# Fitting a nanobody to a helical face of a UPF0102 protein

A surface that mixes exposed hydrocarbon with charged groups poses a double problem: a binder must cover the greasy part while leaving the charges either solvated or paired. Here that surface belongs to UPF0102 protein KC950_01760, from a Candidatus Saccharibacteria bacterium, and the binder is a 112-residue nanobody. Nothing has been assayed, and every structure and effect on binding is a model's prediction.

Target sequence: MISQSGKVAEQKAAEYLQEQGYKIVATNWRIRVCEIDIVAQKDGCVYFVEVKYRKSQAWGSGLEYITKSKIKQMNFAAEVWMGQNNWNSDCSLAAIEIEDEDYKITSFLTDL

Starting nanobody: EVQLVESGGGLVQAGGSLRLSCVASGITIADDVLAWYRQPPGNERDWVATILDEDTFYADSVKGRFTVSRDNAKNTLYLQMNSLEPEDTATYYCWDLDRGIWGQGTLVTVSS

Predicted starting complex, target first:
Amino acid sequence: MISQSGKVAEQKAAEYLQEQGYKIVATNWRIRVCEIDIVAQKDGCVYFVEVKYRKSQAWGSGLEYITKSKIKQMNFAAEVWMGQNNWNSDCSLAAIEIEDEDYKITSFLTDL
Amino acid sequence: EVQLVESGGGLVQAGGSLRLSCVASGITIADDVLAWYRQPPGNERDWVATILDEDTFYADSVKGRFTVSRDNAKNTLYLQMNSLEPEDTATYYCWDLDRGIWGQGTLVTVSS
Repeated sequence: MISQSGKVAEQKAAEYLQEQGYKIVATNWRIRVCEIDIVAQKDGCVYFVEVKYRKSQAWGSGLEYITKSKIKQMNFAAEVWMGQNNWNSDCSLAAIEIEDEDYKITSFLTDL
Repeated sequence: EVQLVESGGGLVQAGGSLRLSCVASGITIADDVLAWYRQPPGNERDWVATILDEDTFYADSVKGRFTVSRDNAKNTLYLQMNSLEPEDTATYYCWDLDRGIWGQGTLVTVSS
């Protein structure tokens, strides 16, 4: 279950992606052992997006803390999604960092 | 030399069973995201199943009939195929996502 602030952050991330020309394909896409926060498409590429929310910057960038274990889980979930959807084109793991009580987008990285 | 080598393919009657093996050499596959794909004659490659650790996912067309597993001591990925149908006729490939490598394939022909 996602916290209220986590739900808002994911909403803001999806809105940001739409403003940048991405098509939102799924949100909170879940298999038994892993969840992808946002699945989005742009220019023939599918993006599997992790959304990180931080109320404060005291701990540095949230994207610095995406672990190798999380990356492996994202790759596993991405493989399952691509298989289930017959996706044979390009894909990318991505992350969006959102900070502060105003939910500012502070980072968007692709090709993790 | 790093490679994946599939074996166990052959001719089988509809309703029959086969077990495919994919033996890895030059790498250890125990912690990798692994998958089976198949390419029916004259068609594009289709996803069959994906495994990470003990977690498995299957294409709808093979659920309940196929089981993916691995034996880390033998560095081998397996695909147990039961209740085979003529539509399962294809060359079967193993895929190691972490390494980005494919096996050479093993042909399965299911006769009516």

Numbering is sequential along each chain, rather than by an antibody scheme. The target presents Phe76 and Val80 on a helix that also carries Lys72, Asn75 and Glu79, with its Ile31, Arg32 and Val33 alongside. The nanobody meets this face with all three CDR loops and framework residues Tyr37 and Trp47. Each mutant is made from, and compared with, the best design so far, the incumbent.

## Leu52Pro/Leu97Met

Applied to the starting design, Leu52Pro/Leu97Met is predicted to disfavor binding strongly. In the incumbent, CDR2's Leu52 lies against target Lys72 and Phe76, and CDR3's Leu97 against Asn75 and Glu79. The mutant cannot be placed reliably. Proline may distort CDR2, but either mutation could be responsible, and neither is kept.

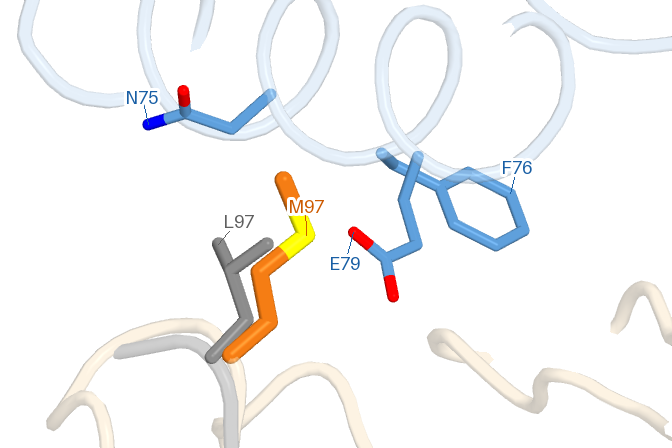
Leu97Met, laid onto the earlier pose, near target Asn75, Phe76 and Glu79, with the old side chain gray, the new one orange and target residues blue. Dashes in these pictures mark polar contacts in a single prediction; only those that persist from model to model count as bonds in the text.

## Val33Ile/Thr56Trp

Bearing Val33Ile/Thr56Trp, the nanobody is expected to bind more strongly. Its Val33, in CDR1, touches only target Phe76, whereas isoleucine, one carbon larger, also reaches Lys72 and Asn75. CDR2 position 56 only grazes target Arg32 with either side chain. Fuller coverage of the helix is the likelier explanation, though the mutations are not separated. This becomes the incumbent.

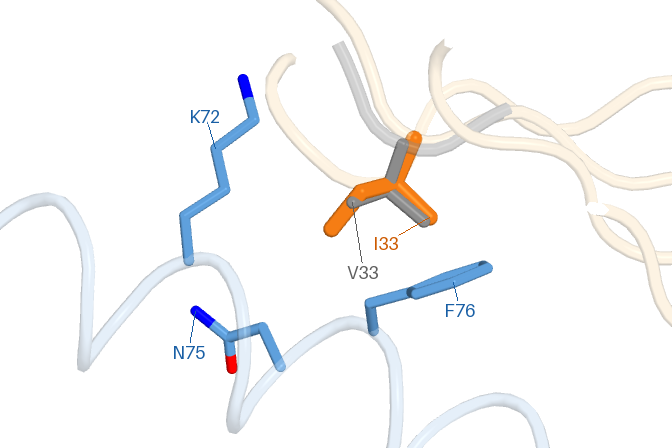
Val33Ile beside target Lys72, Asn75 and Phe76.

## Thr50Ile/Leu97Tyr/Asp98Gln

Between the incumbent and Thr50Ile/Leu97Tyr/Asp98Gln, the incumbent is by far the better predicted binder. No dependable pose emerges for the mutant. It enlarges two residues bordering target Glu79 and removes the charge with which CDR3's Asp98 pairs with target Lys72. Crowding and a lost salt bridge are both plausible causes.

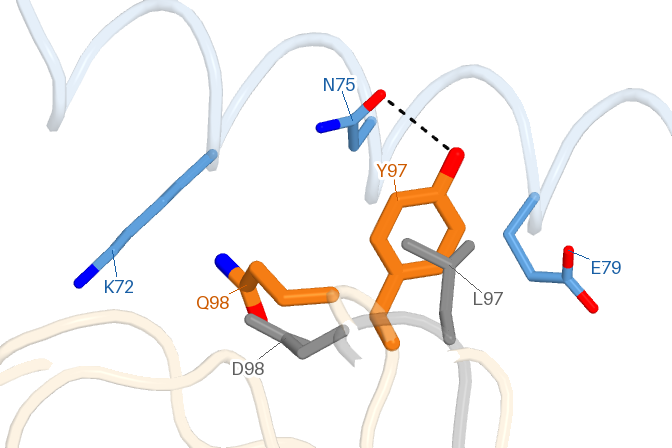
Leu97Tyr/Asp98Gln with target Lys72, Asn75 and Glu79.

## Thr50Arg/Phe57Tyr

Thr50Arg/Phe57Tyr strongly disfavors binding in the model and is discarded. In CDR2, Thr50 sits against target Phe76 and Glu79, while Phe57 spans Ile31, Arg32, Phe76 and Val80. The mutant's placement is uncertain. Arginine might seem a natural partner for Glu79, but may simply be too long for this space.

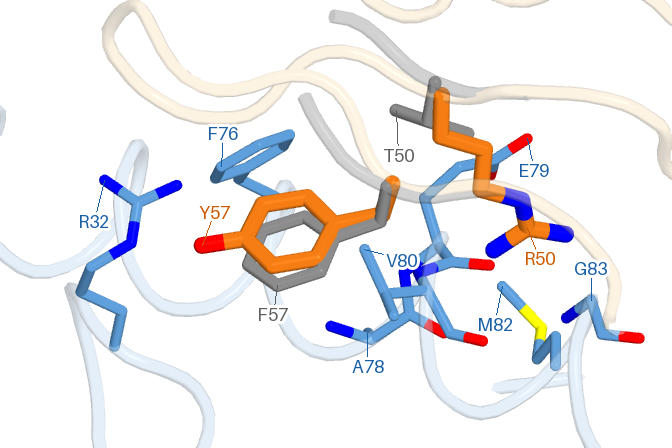
Thr50Arg/Phe57Tyr, laid onto the earlier pose, near target Arg32, Phe76, Glu79 and Val80.

## Trp56Ile/Arg99His/Gly100Lys

With Trp56Ile/Arg99His/Gly100Lys, the nanobody is predicted to bind more tightly. Position 56 still only brushes target Arg32, and CDR3 positions 99 and 100 make no lasting contact before or after. Their own contacts therefore do not explain the gain, but the nanobody's Trp95 acquires a hydrogen bond to target Glu79, perhaps through a shift in CDR3. All three mutations go forward.

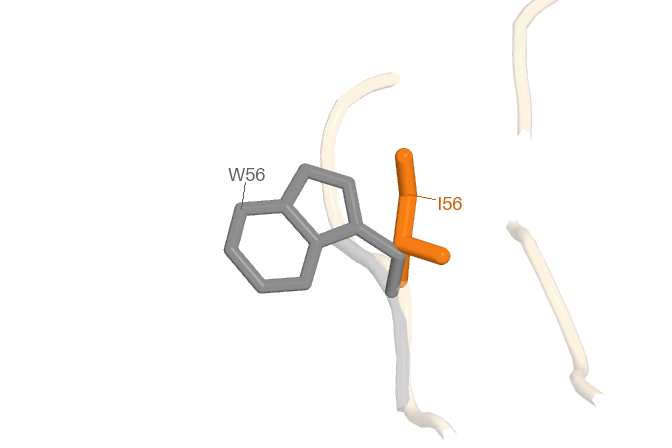
Trp56Ile, with no target residue close enough to draw.

## Phe57Ala/Leu97Ser

Of the incumbent and Phe57Ala/Leu97Ser, the better computed binder is the mutant, which takes over. Ala57 gives up target Ile31 and Phe76, keeping only Val80. Ser97 leaves Asn75 but hydrogen-bonds to Glu79, and a hydroxyl should suit that carboxylate better than leucine does. Around target Glu79, the nanobody's Ile33 gains contact, Thr50 loses it, and Tyr37 loses its hydrogen bond. Smaller side chains may let the surfaces settle together differently.

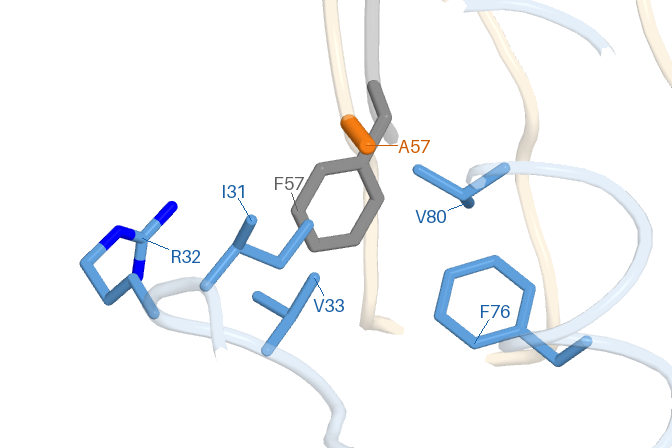
Phe57Ala with target Ile31, Arg32, Val33, Phe76 and Val80.

## Ile33Glu/Leu52Trp/Asp55Phe

Applied to the new incumbent, Ile33Glu/Leu52Trp/Asp55Phe is expected to weaken binding severely. Glu33 hydrogen-bonds to target Asn75 and the Phe76 backbone, but puts a negative charge near Glu79. Trp52 adds contact with target Val33 and Gln73, while Phe55 touches target Val33 and Phe76 as aspartate does. The nanobody's Thr50 and Ala57 both lose target Val80. Repulsion and displacement probably outweigh the new contacts, and the incumbent stays.

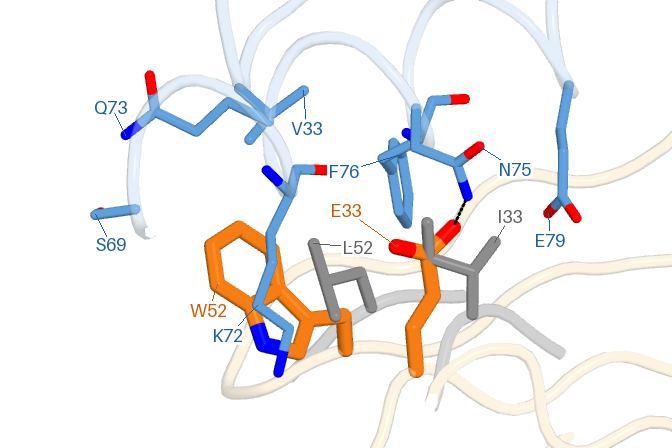
Ile33Glu/Leu52Trp among target Val33, Lys72, Gln73, Asn75, Phe76 and Glu79.

## Ile33Trp/Leu52Trp

Carrying Ile33Trp/Leu52Trp, the nanobody is predicted to bind far less strongly. Ile33 and Leu52 both rest on target Lys72 and Phe76, and two indoles probably overfill that shared space. The model finds no convincing arrangement for the mutant, which is dropped.

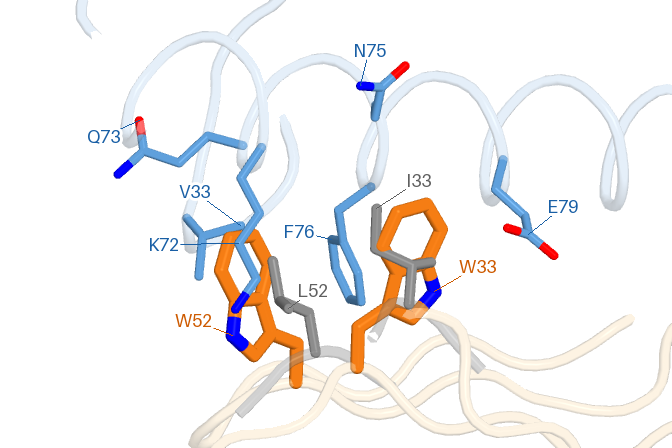
Ile33Trp/Leu52Trp with target Lys72, Asn75, Phe76 and Glu79.

## Asp31Ala/Thr50Leu

Set against Asp31Ala/Thr50Leu, the incumbent remains the better predicted binder. CDR1 position 31 keeps its backbone hydrogen bond to target Lys72. Leu50 adds Glu79 to threonine's contacts with Phe76 and Val80, but the nanobody's Trp95 loses its hydrogen bond to Glu79, and Ile33 and Ser97 lose their packing there. Leucine seems to intrude on the glutamate's other partners.

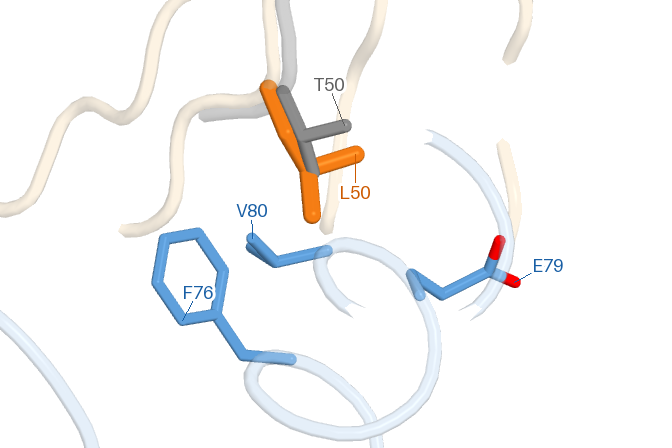
Thr50Leu beside target Phe76, Glu79 and Val80.

## Ile56Thr/Ala57Val

Ile56Thr/Ala57Val is roughly binding-neutral in the model. Position 56 goes from skimming the target to making a backbone hydrogen bond with its Arg32, and Val57 reaches target Ile31 as well as Val80. These additions at the rim bring no clear benefit, so the incumbent stands.

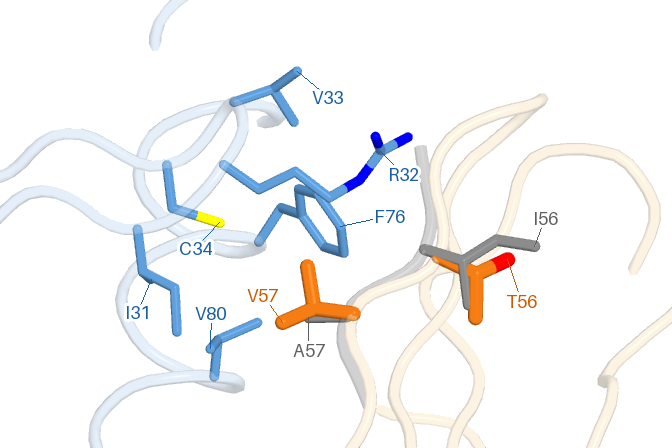
Ile56Thr/Ala57Val near target Ile31, Arg32, Val33 and Val80.

## Ile33Ala/Asp55Asn

With Ile33Ala/Asp55Asn, the nanobody is expected to bind less strongly. Ala33 retains target Phe76 but loses Lys72, Asn75 and Glu79, whereas Asn55 keeps aspartate's contacts. New polar links, including a salt bridge from the nanobody's Asp32 to target Lys72, apparently cannot make up for the lost packing. The mutant is set aside.

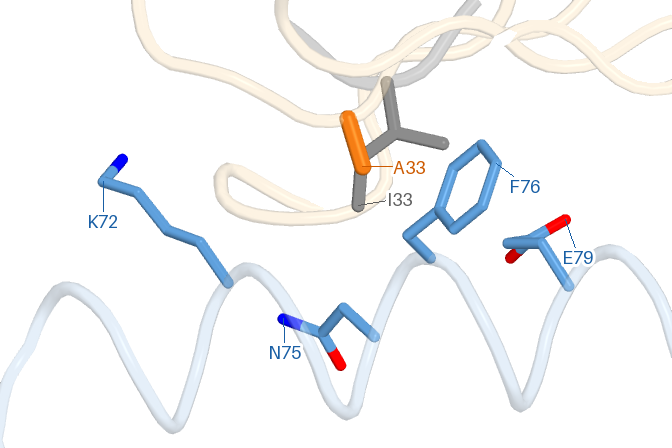
Ile33Ala facing target Lys72, Asn75, Phe76 and Glu79.

## Ile56Ala/Ala57Val

Of the incumbent and Ile56Ala/Ala57Val, neither is clearly the better predicted binder, and the incumbent stays. Ala56 makes the backbone hydrogen bond to target Arg32 seen with threonine, so that bond needs no hydroxyl. Val57 adds target Ile31 and Arg32 to its Val80 contact, again without evident reward.

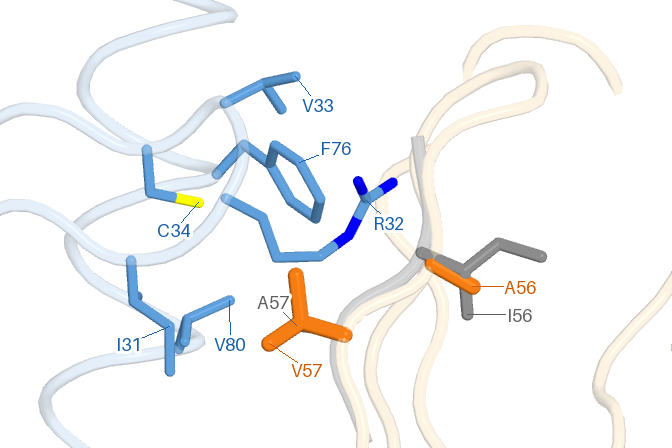
Ile56Ala/Ala57Val near target Ile31, Arg32, Val33 and Val80.

## Asp31Asn/Ile33Leu

Applied to the incumbent, Asp31Asn/Ile33Leu disfavors computed binding and is not kept. Asn31 preserves the backbone bond to target Lys72. Leu33 holds Asn75 and Phe76 but misses Lys72 and Glu79, and the nanobody's Ser97 loses its hydrogen bond to Glu79, though Tyr37 regains one. Since leucine and isoleucine are isomers, the position of the branch may matter here.

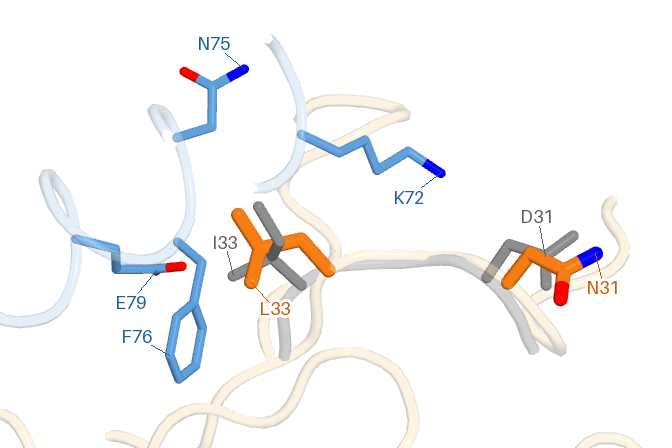
Asp31Asn/Ile33Leu with target Lys72, Asn75, Phe76 and Glu79.

## Asp31Gly/Ile51Leu/Lys100Arg

Bearing Asp31Gly/Ile51Leu/Lys100Arg, the nanobody is predicted to bind about as strongly as before. Even glycine maintains position 31's backbone bond to target Lys72. CDR2 position 51 remains marginal to target Phe76, and position 100 loses only a glancing contact with Glu79. The incumbent is unchanged.

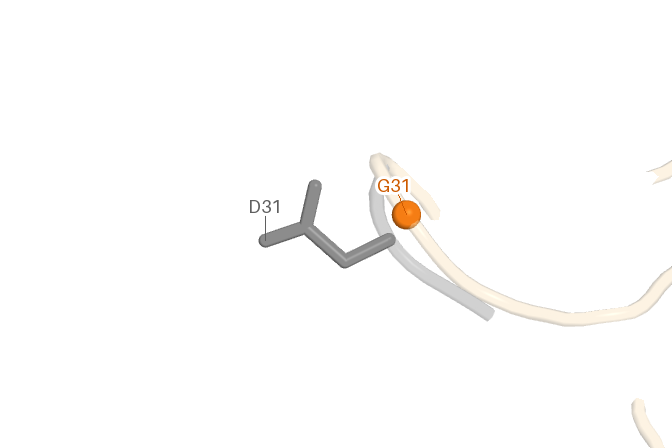
Asp31Gly, with no target residue near enough to draw.

## Ile56Asp/Ala57Ser

Between the incumbent and Ile56Asp/Ala57Ser, the model favors the incumbent as the binder. Asp56 only skims target Arg32 and Phe76, forming no salt bridge, and Ser57 still touches Val80. The contacts change too little to explain the loss, although polar groups may be costly to desolvate beside this hydrophobic patch.

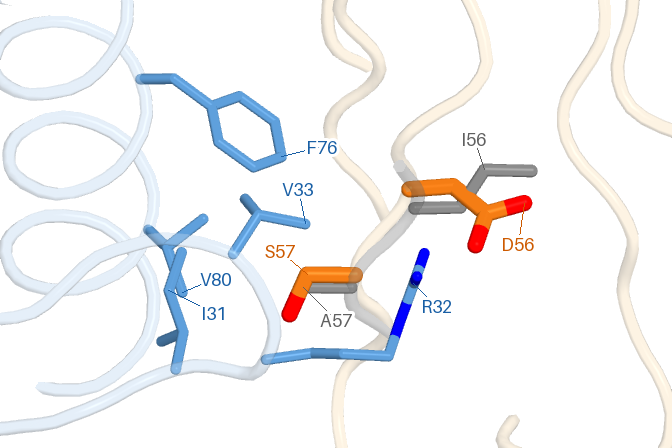
Ile56Asp/Ala57Ser near target Ile31, Arg32, Phe76 and Val80.

## Asp31Phe/Leu52Tyr

Asp31Phe/Leu52Tyr is predicted to be about neutral for binding and is not adopted. Phe31 keeps the backbone bond to target Lys72, and Tyr52 lies against Lys72 and Phe76 just as leucine does. Position 52 thus appears able to take an aromatic ring, even though both mutants with tryptophan there fare badly.

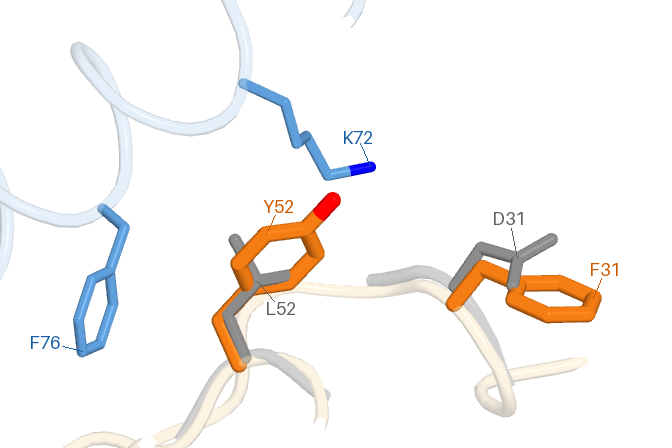
Asp31Phe/Leu52Tyr with target Lys72 and Phe76.

## Asp98Glu/Lys100Glu

With Asp98Glu/Lys100Glu, expected binding is essentially unchanged, and the incumbent stays. The longer Glu98 preserves the salt bridge to target Lys72 and adds some packing against it. Glu100 loses lysine's faint contact with target Glu79, and this charge reversal is probably tolerated because it falls outside the interface.

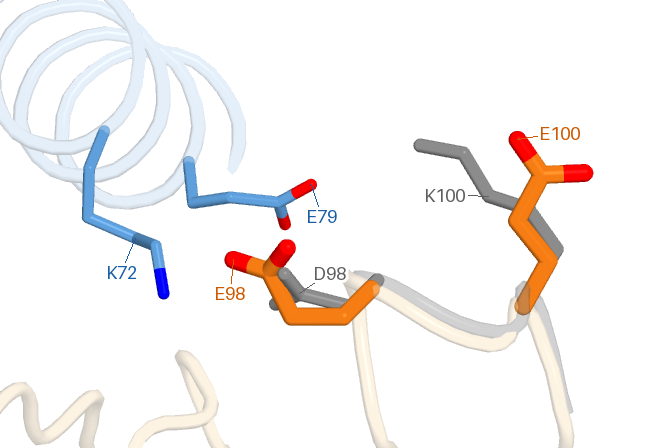
Asp98Glu/Lys100Glu with target Lys72 and Glu79.

## Thr50Met/Asp55Tyr

Of the incumbent and Thr50Met/Asp55Tyr, the incumbent is much the better predicted binder. Tyr55 meets target Val33 and Phe76, as aspartate does. Met50, like leucine before it, extends to target Glu79, which loses both its hydrogen bond from the nanobody's Trp95 and its contact with Ile33. The repetition suggests crowding at position 50, though Tyr55 may contribute.

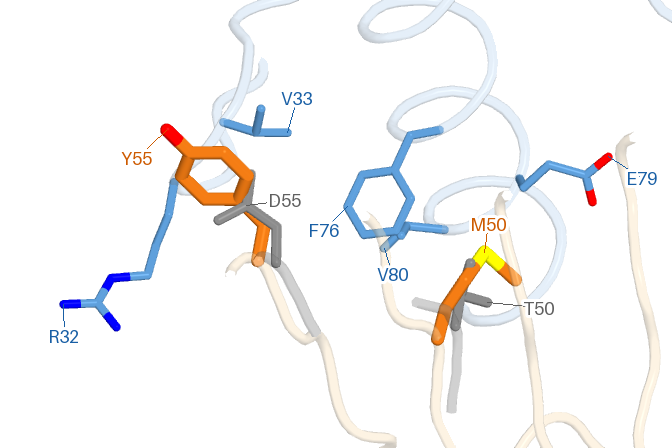
Thr50Met/Asp55Tyr with target Arg32, Val33, Phe76, Glu79 and Val80.

## What this target wants from a binder

The best design is the incumbent established by Phe57Ala/Leu97Ser, carrying Val33Ile/Thr56Ile/Phe57Ala/Leu97Ser/Arg99His/Gly100Lys relative to the start. It is predicted to bind far better than the starting nanobody, through a confidently modelled interface.

Final nanobody: EVQLVESGGGLVQAGGSLRLSCVASGITIADDILAWYRQPPGNERDWVATILDEDIAYADSVKGRFTVSRDNAKNTLYLQMNSLEPEDTATYYCWDSDHKIWGQGTLVTVSS

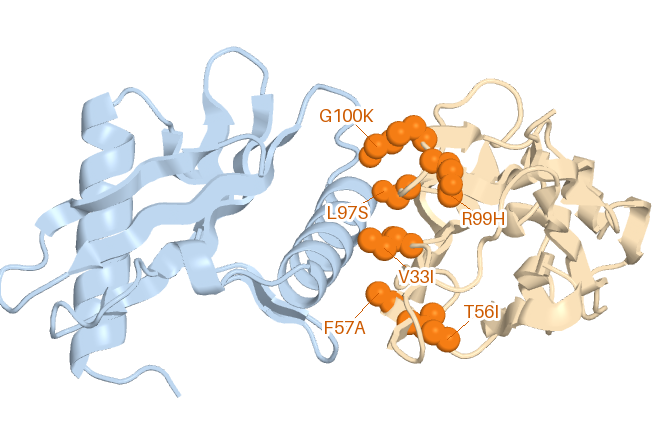
The final complex, with the target pale blue, the nanobody pale orange and the side chains that differ from the start as orange spheres.

The predictions favor closely fitted cover for target Phe76 and Val80. On the nanobody, that means isoleucine at 33, threonine at 50, leucine or tyrosine at 52, and alanine or valine at 57. Asp55 flanks Phe76, while framework Trp47 covers target Val80, Gly83 and Gln84.

They also favor partners for the helix's charges: hydrogen-bond donors Trp95 and Ser97 for target Glu79, and an acid at 98 for target Lys72. Nanobody position 31 binds Lys72 through its backbone and seems permissive, as does the peripheral position 100.

The models argue against enlarging nanobody position 50, putting tryptophan or proline at 52, replacing Ile33 or Asp55, and combining Asp56 with Ser57. Because the mutations all come in groups, these warnings are inferences. Throughout, extra contacts alone are no guarantee of better predicted binding, particularly when they cost target Glu79 its partners.